Client: The target is an MmcQ/YjbR family DNA-binding protein from Hyphomicrobiales: MTYEEVRRIALAWPGVEDGTSYGTPALKIKGKFFTRLKEDGDSLVIKDVDPDERDMLMEASPDIFYITDHYKGWPMVLIRLSKAHPQQVKPLLFRSWKATAPKRLVKAFEEQAQAR

The starting antibody Fv, with HC and LC each numbered sequentially: VH: EVKLHQSGAELVNPGASVKISCKAPGYDYLVNVLEWVKQRPGHGLEWIGEIWLGNGKTNYNEKFKDKATFTADTSSNTAYMQLSSLTSDDSAVYYCAKTRARYWGQGTTVTVSS VL: DIELTQSPSSMYASLGERVTITCKASQDIDYSLNWFQQKPGKSPKTLIYHTNYLMDGVPSRFSGSGSGQDYSLIISSLEFEDMGIYYCLQSRSYPRTFGGGTKLELK

The two are predicted to dock like this:
Amino acid sequence: MTYEEVRRIALAWPGVEDGTSYGTPALKIKGKFFTRLKEDGDSLVIKDVDPDERDMLMEASPDIFYITDHYKGWPMVLIRLSKAHPQQVKPLLFRSWKATAPKRLVKAFEEQAQAR
Amino acid sequence: EVKLHQSGAELVNPGASVKISCKAPGYDYLVNVLEWVKQRPGHGLEWIGEIWLGNGKTNYNEKFKDKATFTADTSSNTAYMQLSSLTSDDSAVYYCAKTRARYWGQGTTVTVSS
Amino acid sequence: DIELTQSPSSMYASLGERVTITCKASQDIDYSLNWFQQKPGKSPKTLIYHTNYLMDGVPSRFSGSGSGQDYSLIISSLEFEDMGIYYCLQSRSYPRTFGGGTKLELK
């Protein structure tokens, strides 16, 4: 998948907005860091992935999920978008959106989805 | 919250086989890995191995590779461990665990009679 | 196999005391260490994963620290409900291995 597909998925969620981070495209939620594309134009930074889940993801799909030393101290994982499918990326982005967005926005979004 | 539910206690004859189940609803991760652990008084805790529910991949402790066989039903989030050729050394409490042993089942006592 | 050596094997402590239990690995386990508690006749309950991440619902008096081969579980102020056996578990390498346990008893 591509970063443009990531944008389309995430911009549908309340509070998500375009930005830049470290000179590359990024998404923010009400000004807070959410995700970004790395300088290689293919790697997406996913937050809110604890170290055990990260290790299991990397063991399962090492061509998709990886980490560098910079990220070892953070609950984050890197995804090679060119190797990834939306079914792998969207659930992780949505979980991180729920953890990052103001609780009232999350509650309102979930109530609206339930009513549908 | 993850809750693991194991099948009930087993009293079995030497040389027989037993199959223990572990149901693990509460699915928060993209990958789902169930582990099996043996506990006997005086022998501590021993990791038997694991099964990856999504693809059926297994990793066995070498010590148990000829004793234990893992299977799974991904539609019901249920893992199974079969123990074969039972001896008195197989009498123990067996636990399932999930996510690198963050969550534990209630245990299944297996008693191999003489 | 990675061997985990817990110290002490047993101890007595008083209510309100600071308790430290150690786990030493035979090789570097890169923070992949859990701590869990087991009470008599009960299943294990994980307290800490990945060295210092506290499980939900675990009291803040529990903490973990360490790196490389050397890890510690700390109870800042012992309470009566903290009696039991404490184990470490490494998940860095297959097979996963456990420490021998530390029995914590009221003085």

Consultant: Every structure and binding change here is a computational prediction rather than an observation.

Client: Suppose we swap Y to F at HC position 29, W to F at HC 52 and Y to F at LC 53. What happens to binding?

Consultant: Probably little changes. HC 29 and LC 53 lose their target contacts, and the smaller HC 52 ring keeps target E59 and A60 but not M56. New contacts, including HC T99 against target M56, may compensate. The starting design remains the parent.

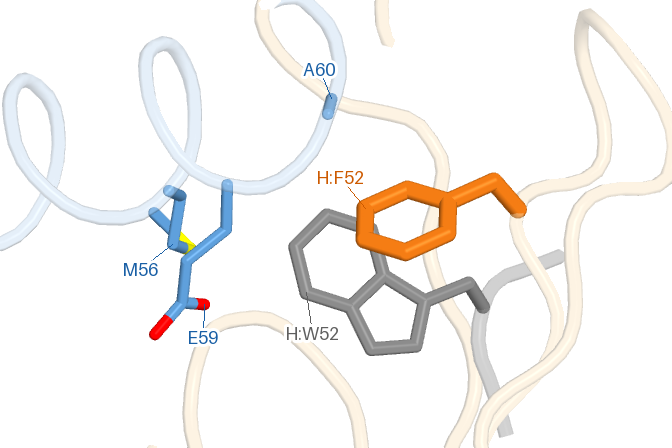
W to F at HC 52 beside target M56, E59 and A60, with the old side chain gray, the new orange and the target blue. Throughout, dashed lines are the polar contacts of just the one model drawn; only those that persist from model to model count as bonds in the text.

Client: Next is Y to L at HC 29 with D to V at LC 30. How does binding respond?

Consultant: It is predicted to decrease. Leucine loses the tyrosine's hydrogen bond to target D50 and its packing against E53 and M56. Valine cannot keep the salt bridge to target K72, and the binder shifts position.

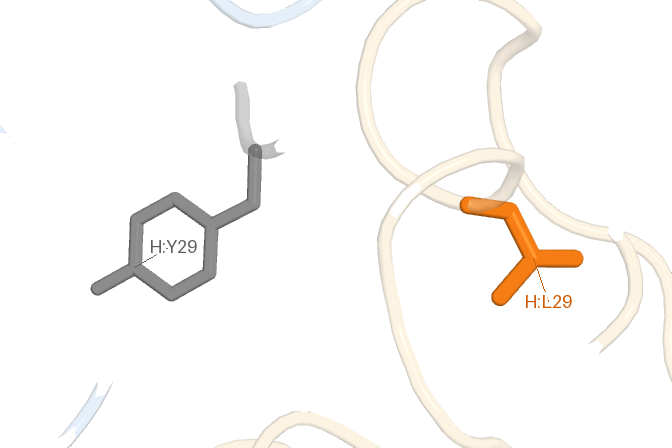
Y to L at HC 29, with the old binder overlaid on the new pose and no target residue close enough to show.

Client: Should I worry about Y to N at HC 29 with R to K at HC 102?

Consultant: Yes, binding is predicted to worsen. Asparagine makes no lasting contact, and lysine pairs only with target D52, whereas arginine's broader charged group reaches both D50 and D52.

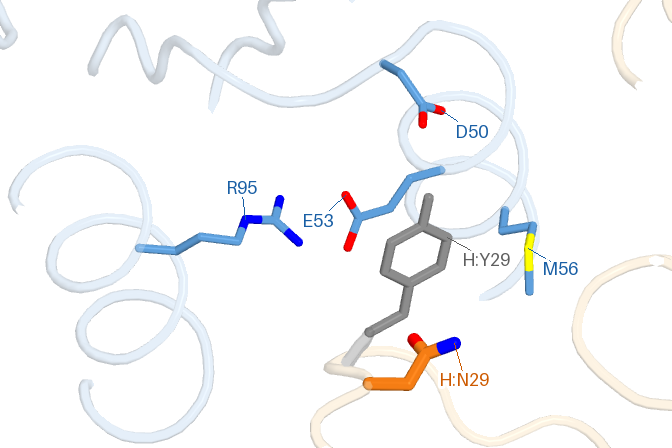
Y to N at HC 29, with target D50, E53, M56 and R95.

Client: Should the variant with R to K at HC 100 and S to R at LC 32 bind worse than the parent?

Consultant: No, it should bind better, and it becomes the parent. Serine only grazes target D55, while arginine forms a salt bridge with it. HC K100 keeps its own bridge to D55, loses the one to D52 and gains packing against M56. A second positive partner for D55 plausibly helps, even though HC Y29 loses its original contacts.

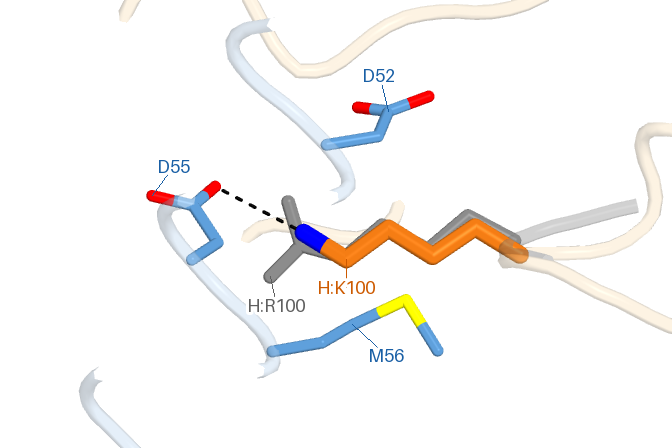
R to K at HC 100, with target D52, D55 and M56.

Client: Suppose we introduce T to I at HC 58, A to L at HC 101 and Y to W at LC 53. What then?

Consultant: Binding would likely improve, so all three carry forward. Tryptophan keeps target P51 and also reaches P75, and proline rings pack well against aromatic faces. Neither HC position has a steady target contact before or after, though either could contribute indirectly.

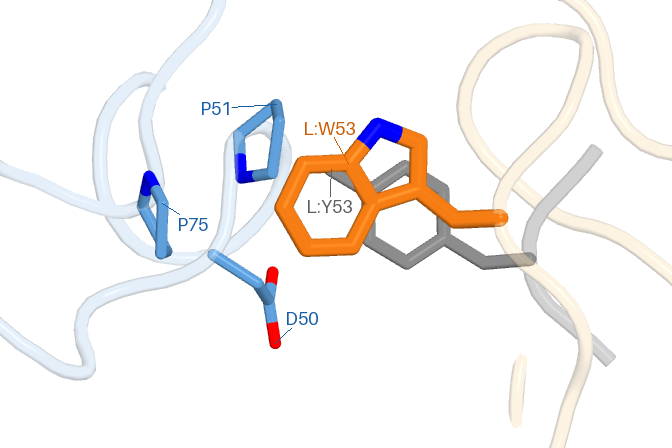
Y to W at LC 53, with target D50, P51 and P75.

Client: What happens with Y to G at HC 29, N to Y at HC 59 and H to F at LC 50?

Consultant: Predicted binding falls sharply. Glycine removes the ring that, in this parent, rests on target P91, and it may loosen the loop. HC 59 still only brushes target E59, and LC 50 still meets target P51. Elsewhere, HC K57 loses its salt bridge to target E59.

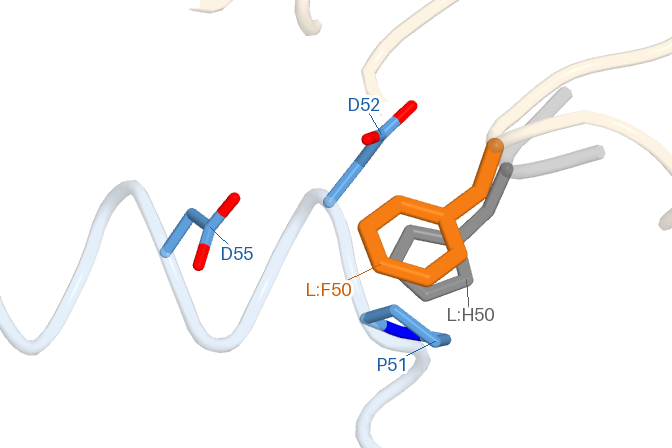
H to F at LC 50, with target P51, D52 and D55.

Client: Could N to Q at HC 32, L to I at HC 34, G to N at HC 54 and L to V at LC 33 wreck binding?

Consultant: No, they should enhance it, and this variant becomes the parent. None of these positions holds a steady target contact in either form, so direct contacts don't explain the gain. The loops may settle differently: HC L30 gains target L57, and HC Y29 now lies against target E53, L57 and R95.

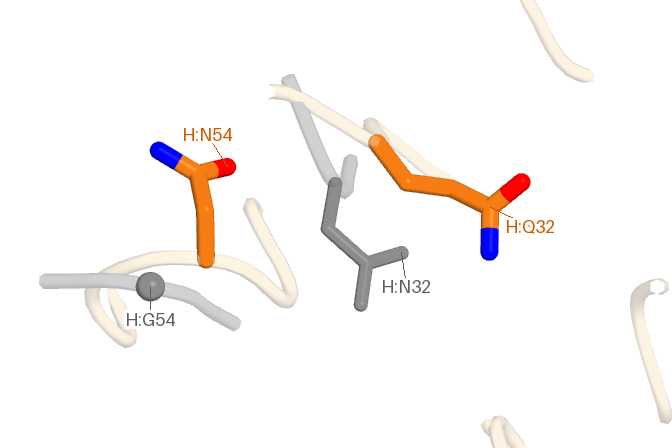
G to N at HC 54 and N to Q at HC 32, with no target residue near enough to draw.

Client: Would Y to E at HC 29, W to Y at HC 52 and W to D at LC 53 bind worse than the parent?

Consultant: Yes, far worse in the prediction. HC 29 loses its packing, HC 52 keeps only target A60, and LC 53 all but leaves the target's prolines. Two rings become acids against an already acidic surface, which probably adds to the cost.

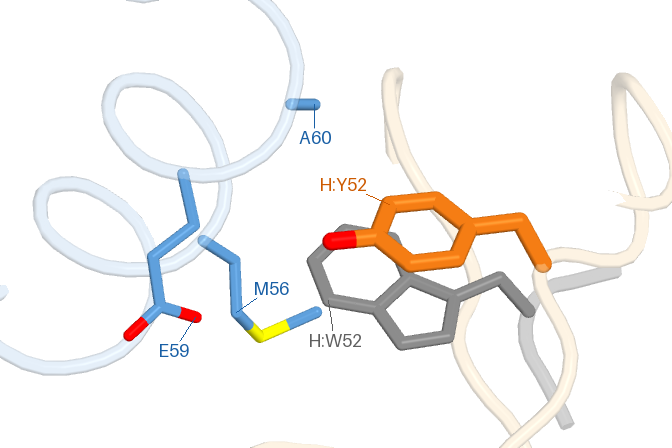
W to Y at HC 52, with target M56, E59 and A60.

Client: Suppose we swap D to S at HC 28, Y to F at HC 29, L to Y at HC 30 and N to R at LC 34?

Consultant: Binding would probably weaken. Phenylalanine preserves the packing, and LC R34 gains a salt bridge to target D52. However, serine loses the bridge to target R95, and HC Y30 gives up target L92 while hydrogen bonding to S61. The new polar contacts apparently don't cover the losses.

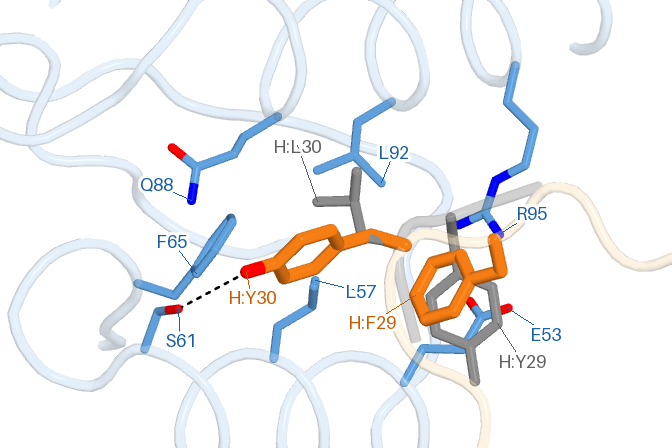
L to Y at HC 30 and Y to F at HC 29, with target residues including L57, S61, F65, L92 and R95.

Client: What do D to N at HC 28, Y to E at HC 29 and Y to L at LC 49 do to binding?

Consultant: A large decrease is expected. Both HC positions lose their contacts, including those with target R95. LC 49, a framework position, no longer sits firmly against target D50, and HC R102 loses its bridge to target D52.

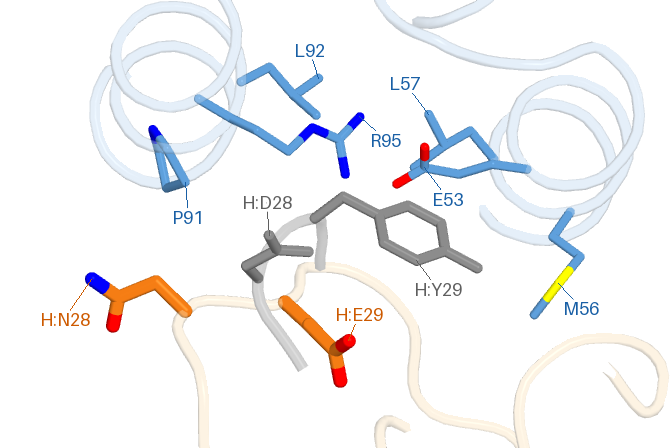
Y to E at HC 29 and D to N at HC 28, with target residues including E53, L57 and R95.

Client: Is Y to N at HC 29 with N to D at LC 34 cause for concern?

Consultant: Yes, predicted binding worsens. Asparagine offers one hydrogen bond to target R95 in place of the ring's broad packing. The aspartate lands near target D52, where like charges probably repel.

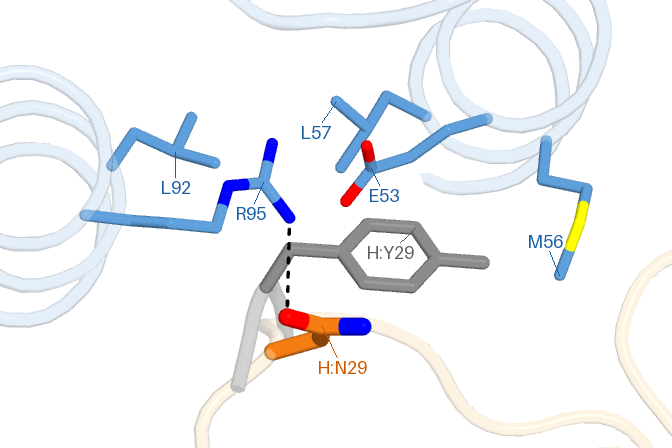
Y to N at HC 29, with target residues including E53, L57 and R95.

Client: Should a variant with N to G at HC 54, K to R at HC 100, R to H at LC 32 and W to Y at LC 53 fall below the parent?

Consultant: Yes, it should bind far worse. HC 100 keeps the same contacts, and HC 54 still has none. The LC swaps look more costly: histidine trades the salt bridge to target D55 for a hydrogen bond, and tyrosine misses target P75.

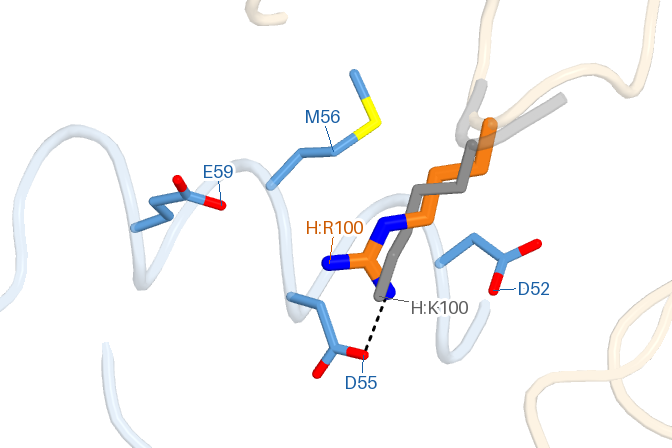
K to R at HC 100, with target D52, D55, M56 and E59.

Client: Suppose we introduce L to Q at HC 30, R to N at LC 32, Y to R at LC 49 and H to R at LC 50?

Consultant: Binding would probably weaken greatly. Polar glutamine keeps target Q88 but leaves the hydrophobic L57, F65 and L92. LC 32 loses its bridge to target D55. LC R49 gains one to target D52, but LC R50 sits near the target's own positive R54.

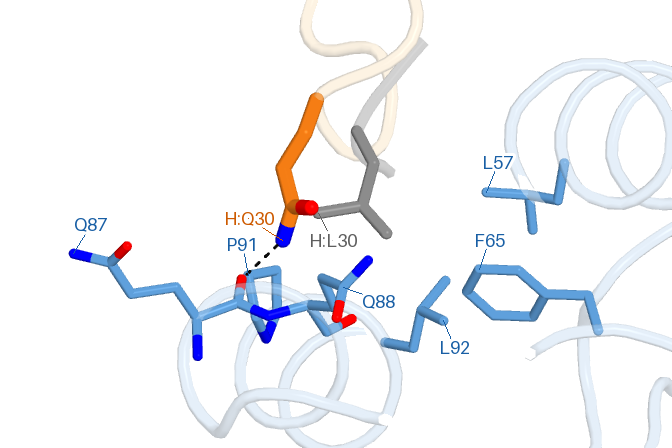
L to Q at HC 30, with target residues including L57, F65, Q88 and L92.

Client: What happens with L to F at HC 30 and Y to R at LC 49?

Consultant: Predicted binding drops steeply. Phenylalanine also keeps only target Q88, suggesting that shape matters here as well as hydrophobicity. LC R49 pairs with target D50, but HC K100 loses its bridge to target D55.

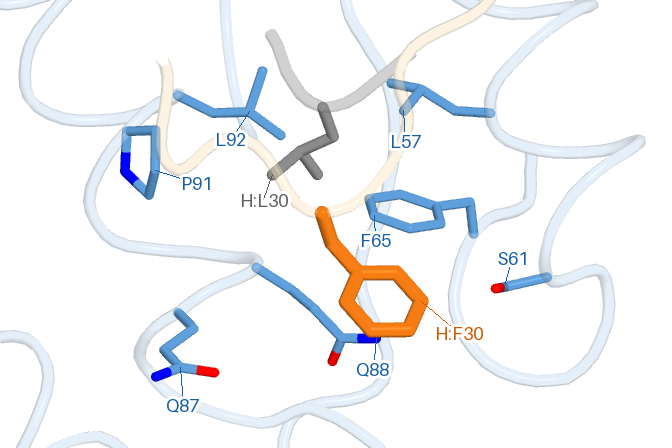
L to F at HC 30, with target residues including L57, F65, Q88 and L92.

Client: Should I be worried about Y to K at LC 49 with W to F at LC 53?

Consultant: Yes, binding is predicted to worsen greatly. Phenylalanine keeps both target prolines and adds W74, and lysine bridges to target D50 and D52, so their own contacts don't explain it. HC R102 loses target D52, however, so the lysine may be displacing an existing partner.

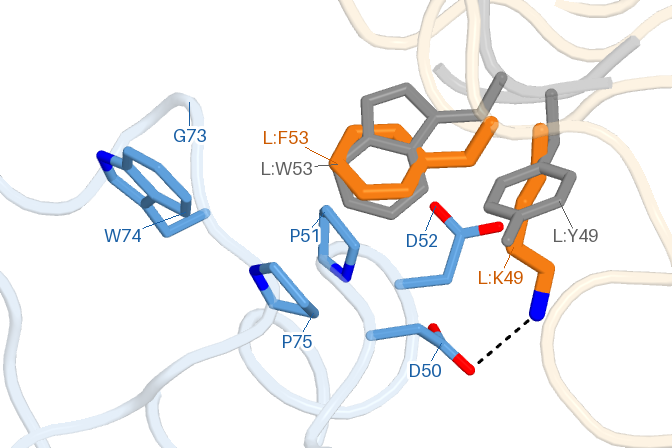
W to F at LC 53 and Y to K at LC 49, with target residues including D50, P51, D52, W74 and P75.

Client: Would W to H at HC 52 with W to E at LC 53 bind worse than the parent?

Consultant: Yes, it is expected to be far worse. The smaller histidine keeps target A60 but loses M56 and E59, while glutamate leaves both target prolines uncovered. HC K57 also loses its salt bridge to target E59.

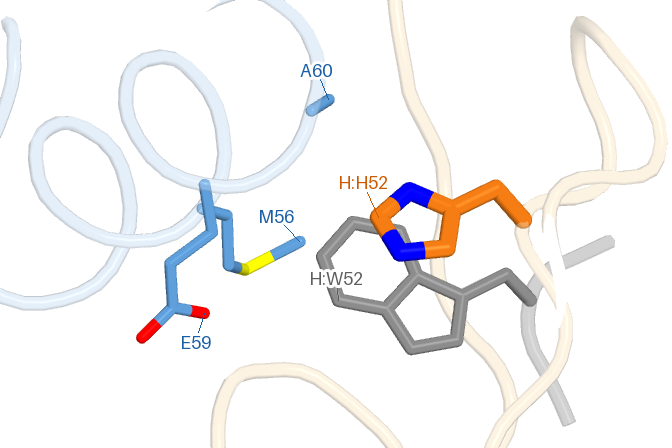
W to H at HC 52, with target M56, E59 and A60.

Client: Which design is best overall, and what does this target want?

Consultant: The best is the parent completed by the swaps at HC 32, 34 and 54 and LC 33. It also carries HC I58, K100 and L101 with LC R32 and W53, and is predicted to bind far better than the start: VH: EVKLHQSGAELVNPGASVKISCKAPGYDYLVQVIEWVKQRPGHGLEWIGEIWLNNGKINYNEKFKDKATFTADTSSNTAYMQLSSLTSDDSAVYYCAKTKLRYWGQGTTVTVSS VL: DIELTQSPSSMYASLGERVTITCKASQDIDYRVNWFQQKPGKSPKTLIYHTNWLMDGVPSRFSGSGSGQDYSLIISSLEFEDMGIYYCLQSRSYPRTFGGGTKLELK

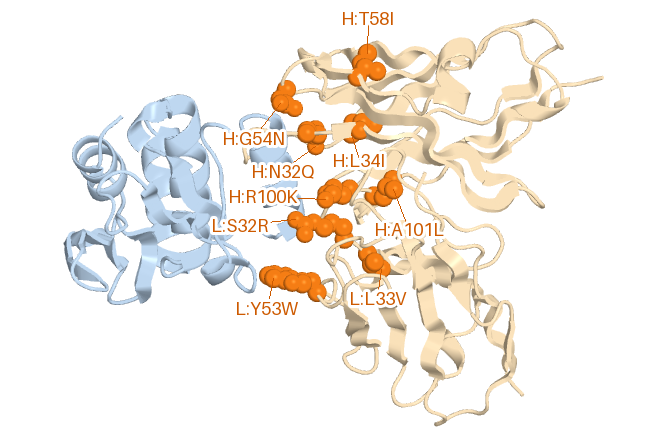
The final complex, with the target pale blue, the binder pale orange and side chains that differ from the start as orange spheres.

Consultant: Swaps always come in groups, so single-position preferences are inferences. The predictions favor positive partners for the target's acids: HC K100 and LC R32 at D55, HC R102 at D50 and D52, and HC K57 at E59. Target R95 takes an acid, HC D28.

Around those charges, they favor close packing: leucine at HC 30 against target L57, F65 and L92, an aromatic ring at HC 29, tryptophan at HC 52 over target M56, E59 and A60, and tryptophan at LC 53 over target P51 and P75.

They disfavor small or acidic replacements for those rings, polar or bulkier residues at HC 30, and an acid near target D52. They also favor keeping LC Y49, since every variant with a positive charge there fares far worse despite its new salt bridges.